Interviewer: What is the target?

Designer: A metazoan glutathione transferase, or a portion of one. Our antibody Fv sits against a surface of helices, loops and short strands. Structures and binding effects alike are computed, not measured, and may be mistaken.

Interviewer: Here is the target: MAAEKELIKLGYWMTRGLAQSIRLLLKYTGTEFENITYTRAEAPSFSTEEWTSVKHTLGLPFPNIPYLIDRDIKITQSNAILAYLGCKYNLCYGLQK

And the starting Fv: VH: QVQLQQSGAELVRPGTSVKISCKASGYIYLDYDIGWVKQRPGHGLEWIGDISIESGDANYNEKFKGKATLTADTSSSTAYMQLSSLTSEDSAVYFCATEHDDNIYWGQGTTLTVSS VL: DIQMTQSSSSFSVSLGDRTTITCKASEDIHNLLAWFQQKPGNAPRLLISGFFVLQTGVPSRFSGSGSGKDYTLSITSLQTEDVATYYCQQQYNFPMTFGGGTKLEIK

Backbone model:
Amino acid sequence: MAAEKELIKLGYWMTRGLAQSIRLLLKYTGTEFENITYTRAEAPSFSTEEWTSVKHTLGLPFPNIPYLIDRDIKITQSNAILAYLGCKYNLCYGLQK
Amino acid sequence: QVQLQQSGAELVRPGTSVKISCKASGYIYLDYDIGWVKQRPGHGLEWIGDISIESGDANYNEKFKGKATLTADTSSSTAYMQLSSLTSEDSAVYFCATEHDDNIYWGQGTTLTVSS
Amino acid sequence: DIQMTQSSSSFSVSLGDRTTITCKASEDIHNLLAWFQQKPGNAPRLLISGFFVLQTGVPSRFSGSGSGKDYTLSITSLQTEDVATYYCQQQYNFPMTFGGGTKLEIK
Repeated sequence: MAAEKELIKLGYWMTRGLAQSIRLLLKYTGTEFENITYTRAEAPSFSTEEWTSVKHTLGLPFPNIPYLIDRDIKITQSNAILAYLGCKYNLCYGLQK
Repeated sequence: QVQLQQSGAELVRPGTSVKISCKASGYIYLDYDIGWVKQRPGHGLEWIGDISIESGDANYNEKFKGKATLTADTSSSTAYMQLSSLTSEDSAVYFCATEHDDNIYWGQGTTLTVSS
Repeated sequence: DIQMTQSSSSFSVSLGDRTTITCKASEDIHNLLAWFQQKPGNAPRLLISGFFVLQTGVPSRFSGSGSGKDYTLSITSLQTEDVATYYCQQQYNFPMTFGGGTKLEIK
């Protein structure tokens, strides 16, 4: 059972983008998480195959990035991810727009 | 601004097939999914499946496997849904939809009428 | 599949009144529940995403609440443009499923 501790997984491009607020919230709360990043191929293709090859294997109901997986909770909209984490760590109203 | 433009209404006979298109514009990312939704009076909304524009990989509601086939043309940013072996139960409005920056953008809908 | 039930198919409400629309899931969906608005002849519009996040451009008179299997969309001070059909959708498990819809009409 101790070996079954699952980290929260956060997936996004290797950029700041929509995931940056989520990464900062996790850091602020001291939460250990798995930071899963994807890169695009270089020019001229700019292929996203690194992401698209796993996209439909993650169990996301509507696959997209950023995504967050916390055991059986799987979320793909950045503001929903922030709302979830805010409530999980008792920061809900401080994260609202 | 993301926009989805669907092909026009279809009137077809039972037992035939039809292909509905959904062209995306204004998207700033190279990959995105186009989802498909069926709407009939009395049956509400049903999610059919989605397809990645870049990879062509599709994910289907089991209910629509064998009925719907999703394809994509990456170069034209166009998703397609083919409906096969048409019956009156396939008469509906079909929407395509996509997510961009936490919002959902919808096509205008394509009315399919299957008439004997 | 997770079944979503909206027990009222339609009802009438006076302008300016508060109204609520309910949605019940067949199992716990952990607040991964969205609300859509649809007017005749138009595509659906996302109002509220999972964990009750109000979407940009949606009036603050709309709000979502609930937990477990039981969820509510609230509209305060009903306006004429709120006449529509409202659908809930669970986003917890594949495949995503919708409620049957609730049509609001003005008295």

Numbering is sequential along each chain, with HC and LC marking the antibody's heavy and light chains. Residues without either label are the target's. LC Tyr92, in CDR-L3, hydrogen-bonds to Asp72. How's binding affected by LC Tyr92Arg?

Designer: Positively, in the prediction. Arginine forms a salt bridge with Asp72 and hydrogen-bonds to its backbone, so complementary charge probably explains the gain. This becomes the current lead.

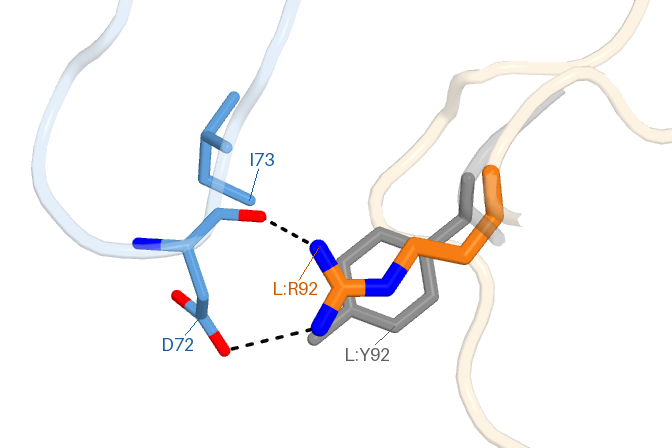
LC Tyr92Arg beside Asp72 and Ile73, with the old side chain gray, the new one orange and target residues blue. Throughout, dashed lines are the polar contacts of just the one model drawn; the text goes by what most predictions agree on, which may be fewer bonds.

Interviewer: HC Tyr32 grazes Lys55, framework LC Ser49 grazes Gln77 and Ala80, and LC Phe94 rests on Pro61. What's the binding outcome of HC Tyr32Leu/LC Ser49Asp/LC Phe94Tyr?

Designer: A large predicted reduction. The variant cannot be placed reliably on the target, and no single substitution can be blamed.

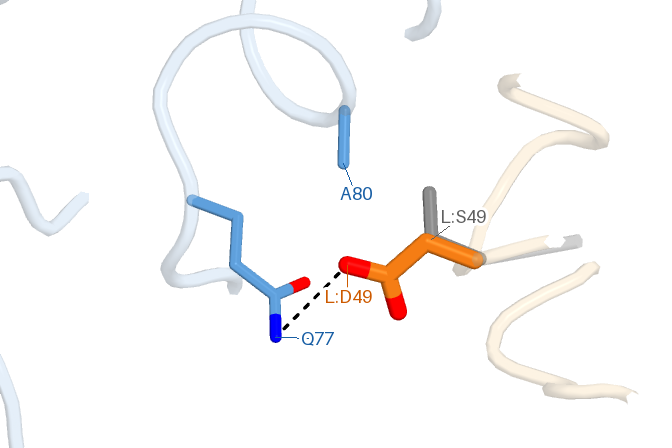
LC Ser49Asp with Gln77 and Ala80.

Interviewer: HC Glu99, in CDR-H3, hydrogen-bonds to Asn64 and touches Gln77. LC Asn31 and LC Phe52 have no stable contacts. Is HC Glu99Pro/LC Asn31Tyr/LC Phe52Tyr a downgrade from the current lead?

Designer: No, a predicted upgrade, and we keep all three. Proline lies against Phe62 and Asn64, while LC Tyr31 reaches Cys87 and LC Tyr52 reaches Ala83. Added nonpolar contact may outweigh the lost hydrogen bonds, though the credit can't be divided.

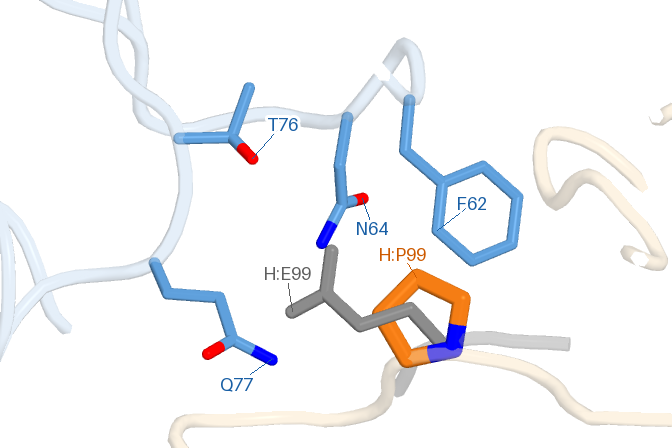
HC Glu99Pro with Phe62, Asn64, Thr76 and Gln77.

Interviewer: HC Tyr29, in CDR-H1, lies against Arg40, Phe46 and Thr48. LC Arg92 pairs with Asp72, and LC Phe94 meets Pro61. How does HC Tyr29Arg/LC Arg92Asn/LC Phe94Tyr affect binding?

Designer: Very negatively, by prediction, with no trustworthy binding arrangement. Removing the salt bridge or placing a positive charge near Arg40 could hurt. LC Phe94Tyr has now appeared in both unplaceable variants, but never alone.

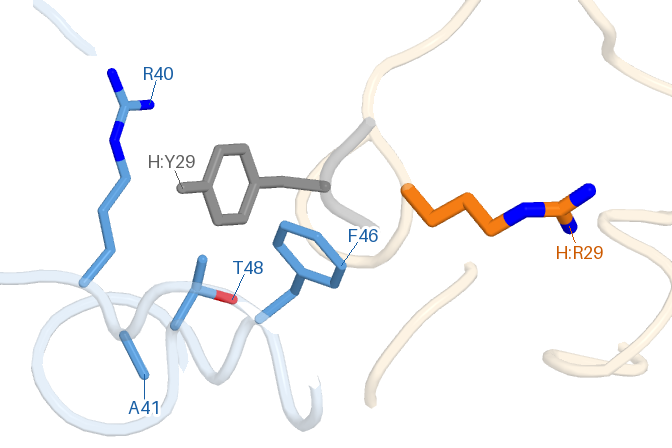
HC Tyr29Arg, overlaid on the earlier design's pose, with Arg40, Ala41, Phe46 and Thr48.

Interviewer: HC Tyr32 only brushes Lys55. What's the outcome of HC Tyr32Glu?

Designer: No meaningful predicted shift, so we don't adopt it. Glutamate skims Lys55 and Asn64 without forming a salt bridge. An opposite charge nearby apparently isn't enough.

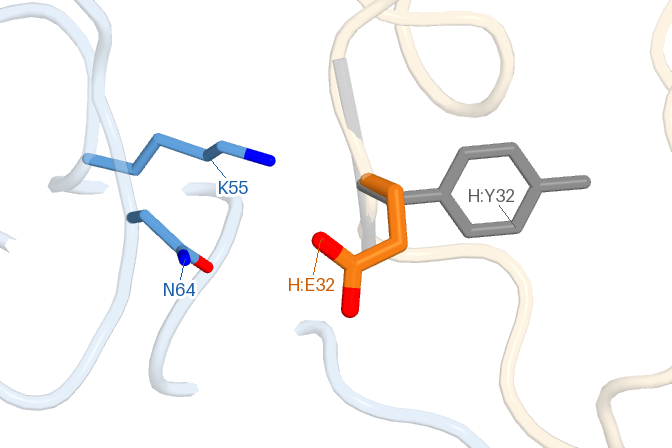
HC Tyr32Glu with Lys55 and Asn64.

Interviewer: HC Asp33, in CDR-H1, has a salt bridge to Lys55, a hydrogen bond to His56 and contact with Phe62. Should HC Asp33Asn be considered a downgrade?

Designer: No, it's a predicted upgrade and becomes the current lead. Asparagine gives up both polar links and nestles against Lys55, Phe62 and Pro63. Along the same loop, HC Tyr27 gains a hydrogen bond to Arg40, and the HC Leu30 backbone bonds to Phe46 and Thr48. A neutral side chain may suit this partly hydrophobic spot and let the loop settle.

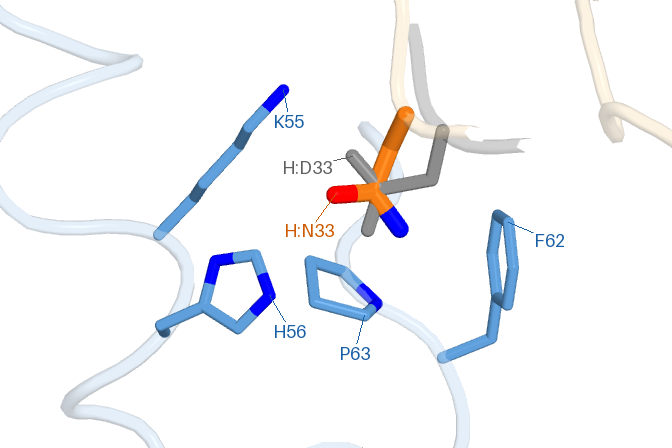
HC Asp33Asn with Lys55, His56, Phe62 and Pro63.

Interviewer: LC Asn93, in CDR-L3, hardly touches Pro61. How's binding affected by LC Asn93Arg?

Designer: It isn't, really, in the model, and the current lead stays. This arginine only brushes Pro61 and Asp72, so it seems poorly placed to pair with the acid as its neighbor does.

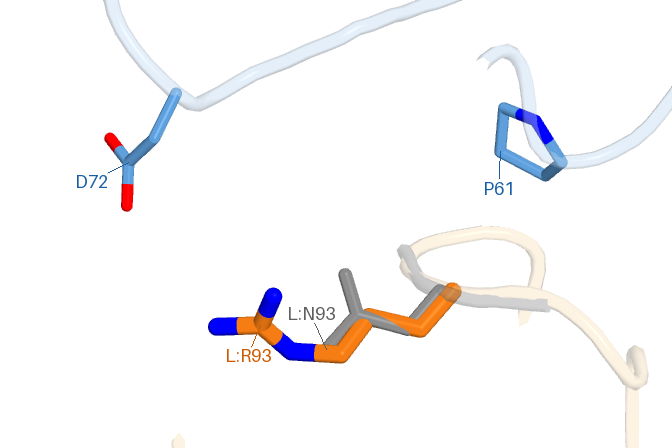
LC Asn93Arg with Pro61 and Asp72.

Interviewer: LC Arg92 holds Asp72 and touches Ile73. What comes of the reversion LC Arg92Tyr?

Designer: A large reduction in predicted binding. Tyrosine keeps only the Ile73 contact, and the distant HC Leu30 backbone bonds disappear too. This supports the Asp72 salt bridge as an anchor.

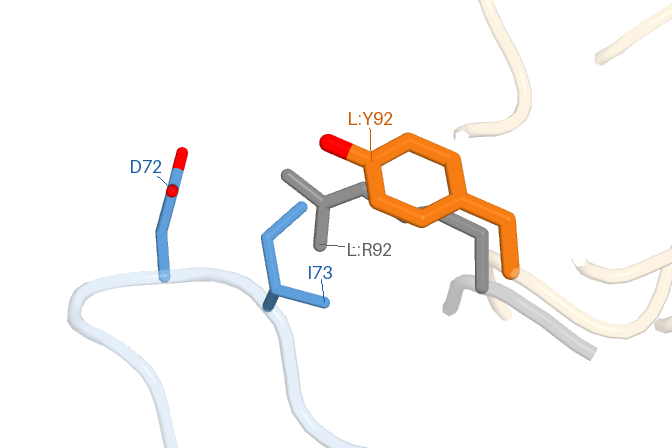
LC Arg92Tyr with Asp72 and Ile73.

Interviewer: HC Asp101, in CDR-H3, sits against Leu18. Is HC Asp101Thr a downgrade?

Designer: Yes, a predicted downgrade. Threonine still meets Leu18, but CDR-H1 loses its hydrogen bonds to Arg40 and Phe46. The local contact doesn't explain why.

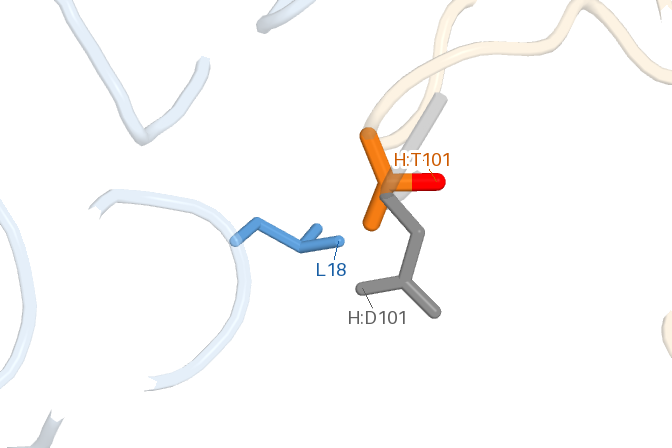
HC Asp101Thr with Leu18.

Interviewer: HC Ser55, in CDR-H2, just reaches Thr52. How does binding respond to HC Ser55Ile?

Designer: Negatively, the model suggests. Isoleucine makes fuller contact with Thr52, but CDR-H1's bonds to Arg40, Phe46 and Thr48 go. The extra bulk may nudge that loop out of place.

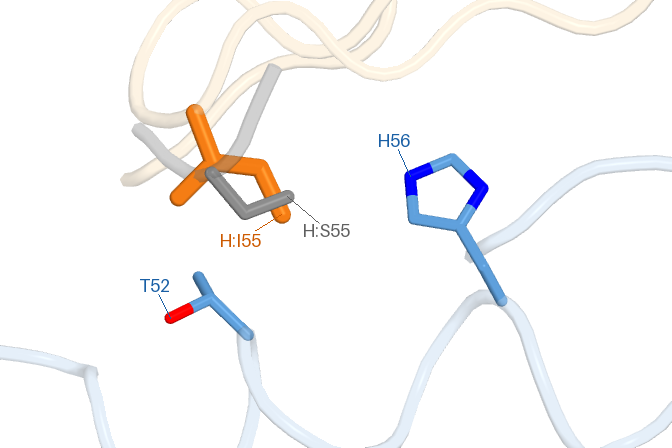
HC Ser55Ile with Thr52 and His56.

Interviewer: HC Tyr27 bonds to Arg40, HC Asn33 touches Lys55, Phe62 and Pro63, and LC Phe94 lies on Pro61. What's the outcome of HC Tyr27Asp/HC Asn33Tyr/LC Phe94Pro?

Designer: A steep predicted reduction, with the antibody repositioned. Aspartate finds no lasting partner, tyrosine keeps Phe62 and Pro63 but loses Lys55, and proline scarcely reaches Pro61. HC Ile28 and HC Tyr29 also leave Phe46. Any of the three could be responsible.

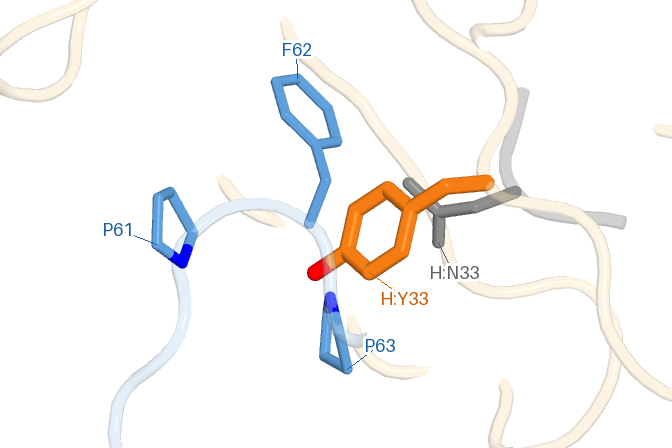
HC Asn33Tyr, with the old binder overlaid on the new pose, beside Pro61, Phe62 and Pro63.

Interviewer: LC Tyr31, in CDR-L1, rests on Cys87. Would LC Tyr31Phe count as a downgrade?

Designer: No, essentially a lateral move in the prediction, so tyrosine stays. Phenylalanine keeps Cys87 and also touches Gln96, suggesting the hydroxyl is dispensable.

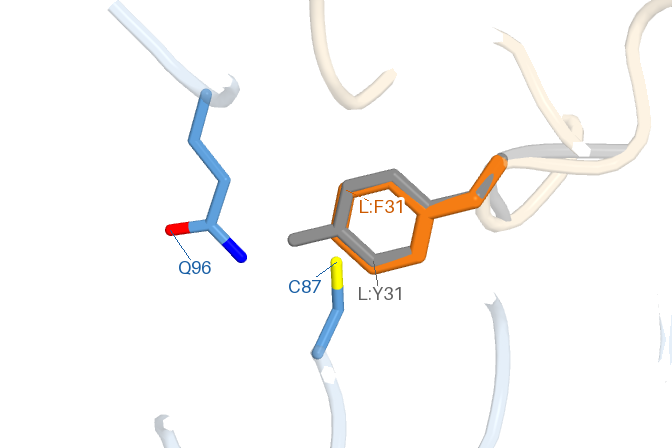
LC Tyr31Phe with Cys87 and Gln96.

Interviewer: HC Asp57 touches His56 and bonds to it through its backbone, LC His30 lies on Ile73, and LC Arg92 pairs with Asp72. How's binding affected by HC Asp57His/LC His30Trp/LC Arg92Tyr?

Designer: Very negatively, as modelled, and the antibody moves. Tryptophan spans Ile73 and Tyr84, but histidine only skims His56 and tyrosine lacks the salt bridge. The reversion was already costly alone, so it may account for much of this.

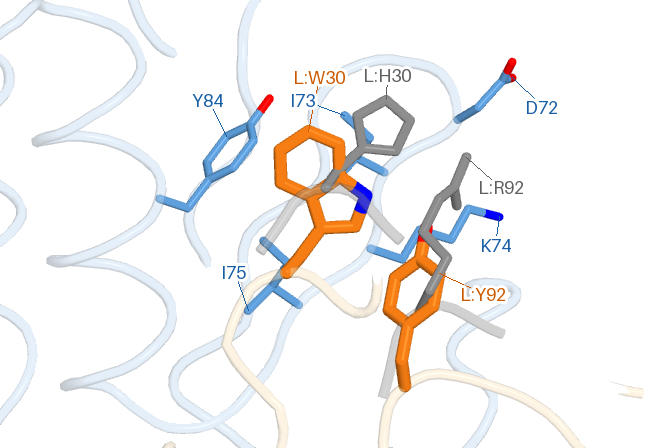
LC Arg92Tyr and LC His30Trp with Asp72, Ile73, Lys74, Ile75 and Tyr84.

Interviewer: LC Met96, in CDR-L3, lies against Pro61 and Phe62. What's the binding outcome of LC Met96Trp?

Designer: A predicted reduction. Tryptophan touches the same pair, while CDR-H1 loses its bonds to Arg40, Phe46 and Thr48. A big rigid ring probably fits less easily than flexible methionine.

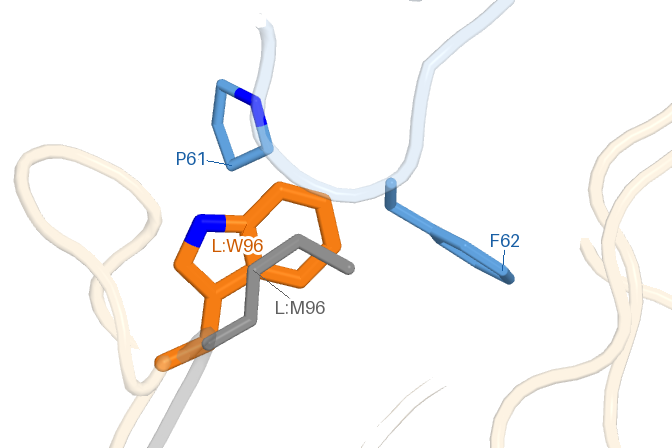
LC Met96Trp with Pro61 and Phe62.

Interviewer: HC Tyr27 bonds to Arg40, HC Ser52 in CDR-H2 bonds to Lys55, and LC Ser49 grazes Asn79 and Ala80. Is HC Tyr27Phe/HC Ser52Leu/LC Ser49Gly a downgrade?

Designer: Yes, a computed downgrade. Phenylalanine and glycine make no stable contact, and leucine leans on Thr52 and Lys55 without a hydrogen bond. Losing the two hydrogen-bonding hydroxyls is a plausible cause, though neither is removed alone.

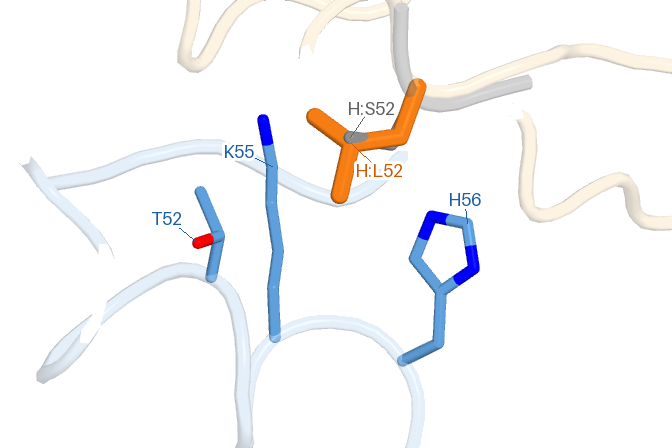
HC Ser52Leu with Thr52, Lys55 and His56.

Interviewer: The HC Leu30 backbone bonds to Phe46 and Thr48, HC Gly35 brushes Phe62, and LC Ser49 skims Asn79 and Ala80. How does HC Leu30Ile/HC Gly35Gln/LC Ser49Asn affect binding?

Designer: Very negatively, according to the prediction. Glutamine meets Phe62 and asparagine bonds to Gln77, but isoleucine loses touch with the target, and neighboring residues let go of Arg40 and Phe46. Branching near the backbone or crowding at HC position 35 might distort CDR-H1.

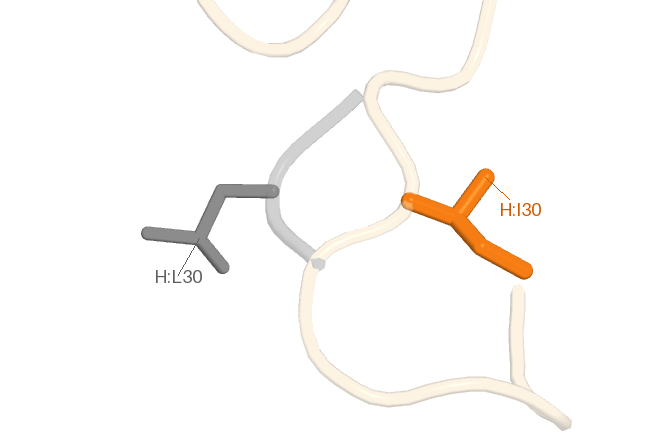
HC Leu30Ile, with the old binder overlaid on the new pose and no target residue near enough to draw.

Interviewer: HC Ile34 and HC Gly35 both brush Phe62, and HC Ser52 bonds to Lys55. What results from HC Ile34Ser/HC Gly35Leu/HC Ser52Thr?

Designer: A reduction in predicted binding. Threonine bonds to both Lys55 and His56, but the other two make no lasting contact, and CDR-H1 loses contacts with Arg40 and Phe46. Changing the loop's base may undermine it, though the effects can't be separated.

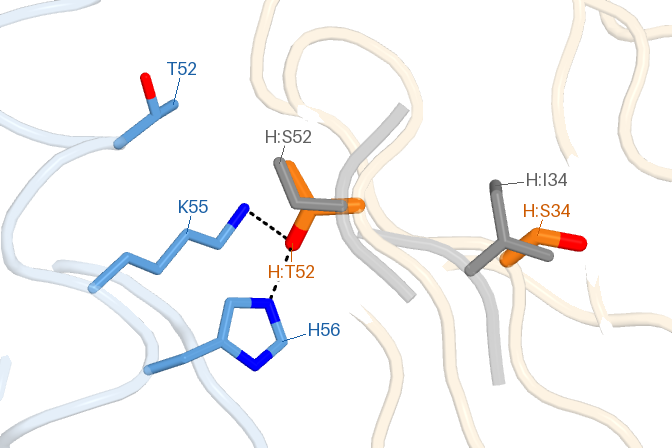
HC Ser52Thr and HC Ile34Ser with Thr52, Lys55 and His56.

Interviewer: Which design comes out best overall?

Designer: The one carrying HC Asp33Asn/HC Glu99Pro/LC Asn31Tyr/LC Phe52Tyr/LC Tyr92Arg. It is predicted to bind far better than the start, with a confidently modelled interface.

Its sequence is: VH: QVQLQQSGAELVRPGTSVKISCKASGYIYLDYNIGWVKQRPGHGLEWIGDISIESGDANYNEKFKGKATLTADTSSSTAYMQLSSLTSEDSAVYFCATPHDDNIYWGQGTTLTVSS VL: DIQMTQSSSSFSVSLGDRTTITCKASEDIHYLLAWFQQKPGNAPRLLISGFYVLQTGVPSRFSGSGSGKDYTLSITSLQTEDVATYYCQQQRNFPMTFGGGTKLEIK

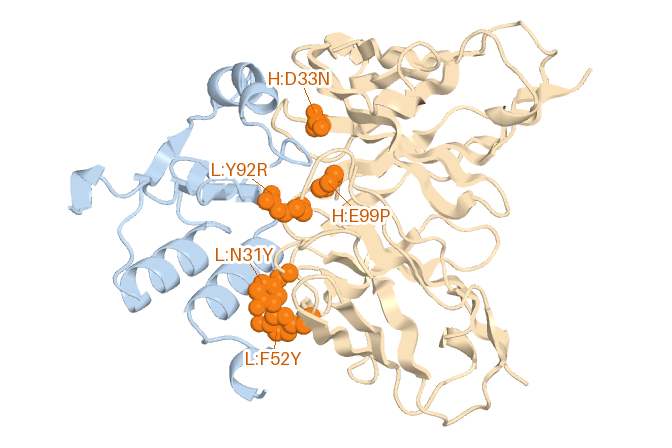
The final complex, with the target pale blue, the binder pale orange and side chains that differ from the start as orange spheres.

Interviewer: What does this target want from a binder?

Designer: The predictions favor arginine at LC 92 facing Asp72, and neutral asparagine at HC 33 against Lys55, Phe62 and Pro63. They favor an undisturbed CDR-H1, with HC Tyr27 and HC Tyr29 on Arg40 and the HC Leu30 backbone bonded to Phe46 and Thr48. Proline at HC 99 near Phe62 and aromatic rings at LC 31 and LC 52, on the Ala83 and Cys87 helix, are favored as a group.

The best model also retains HC Asp31 paired with Lys55, HC Asp50 bonded to His56, HC Asp102 bonded to Ser78 and Asn79, and LC Phe94 and LC Met96 over Pro61, though their individual worth is mostly untested.

The predictions discourage tyrosine at LC 92, threonine at HC 101, and extra bulk at HC 55 or LC 96, while charges that merely graze the target add little. Above all, they disfavor a new local contact that comes at the cost of CDR-H1's hold.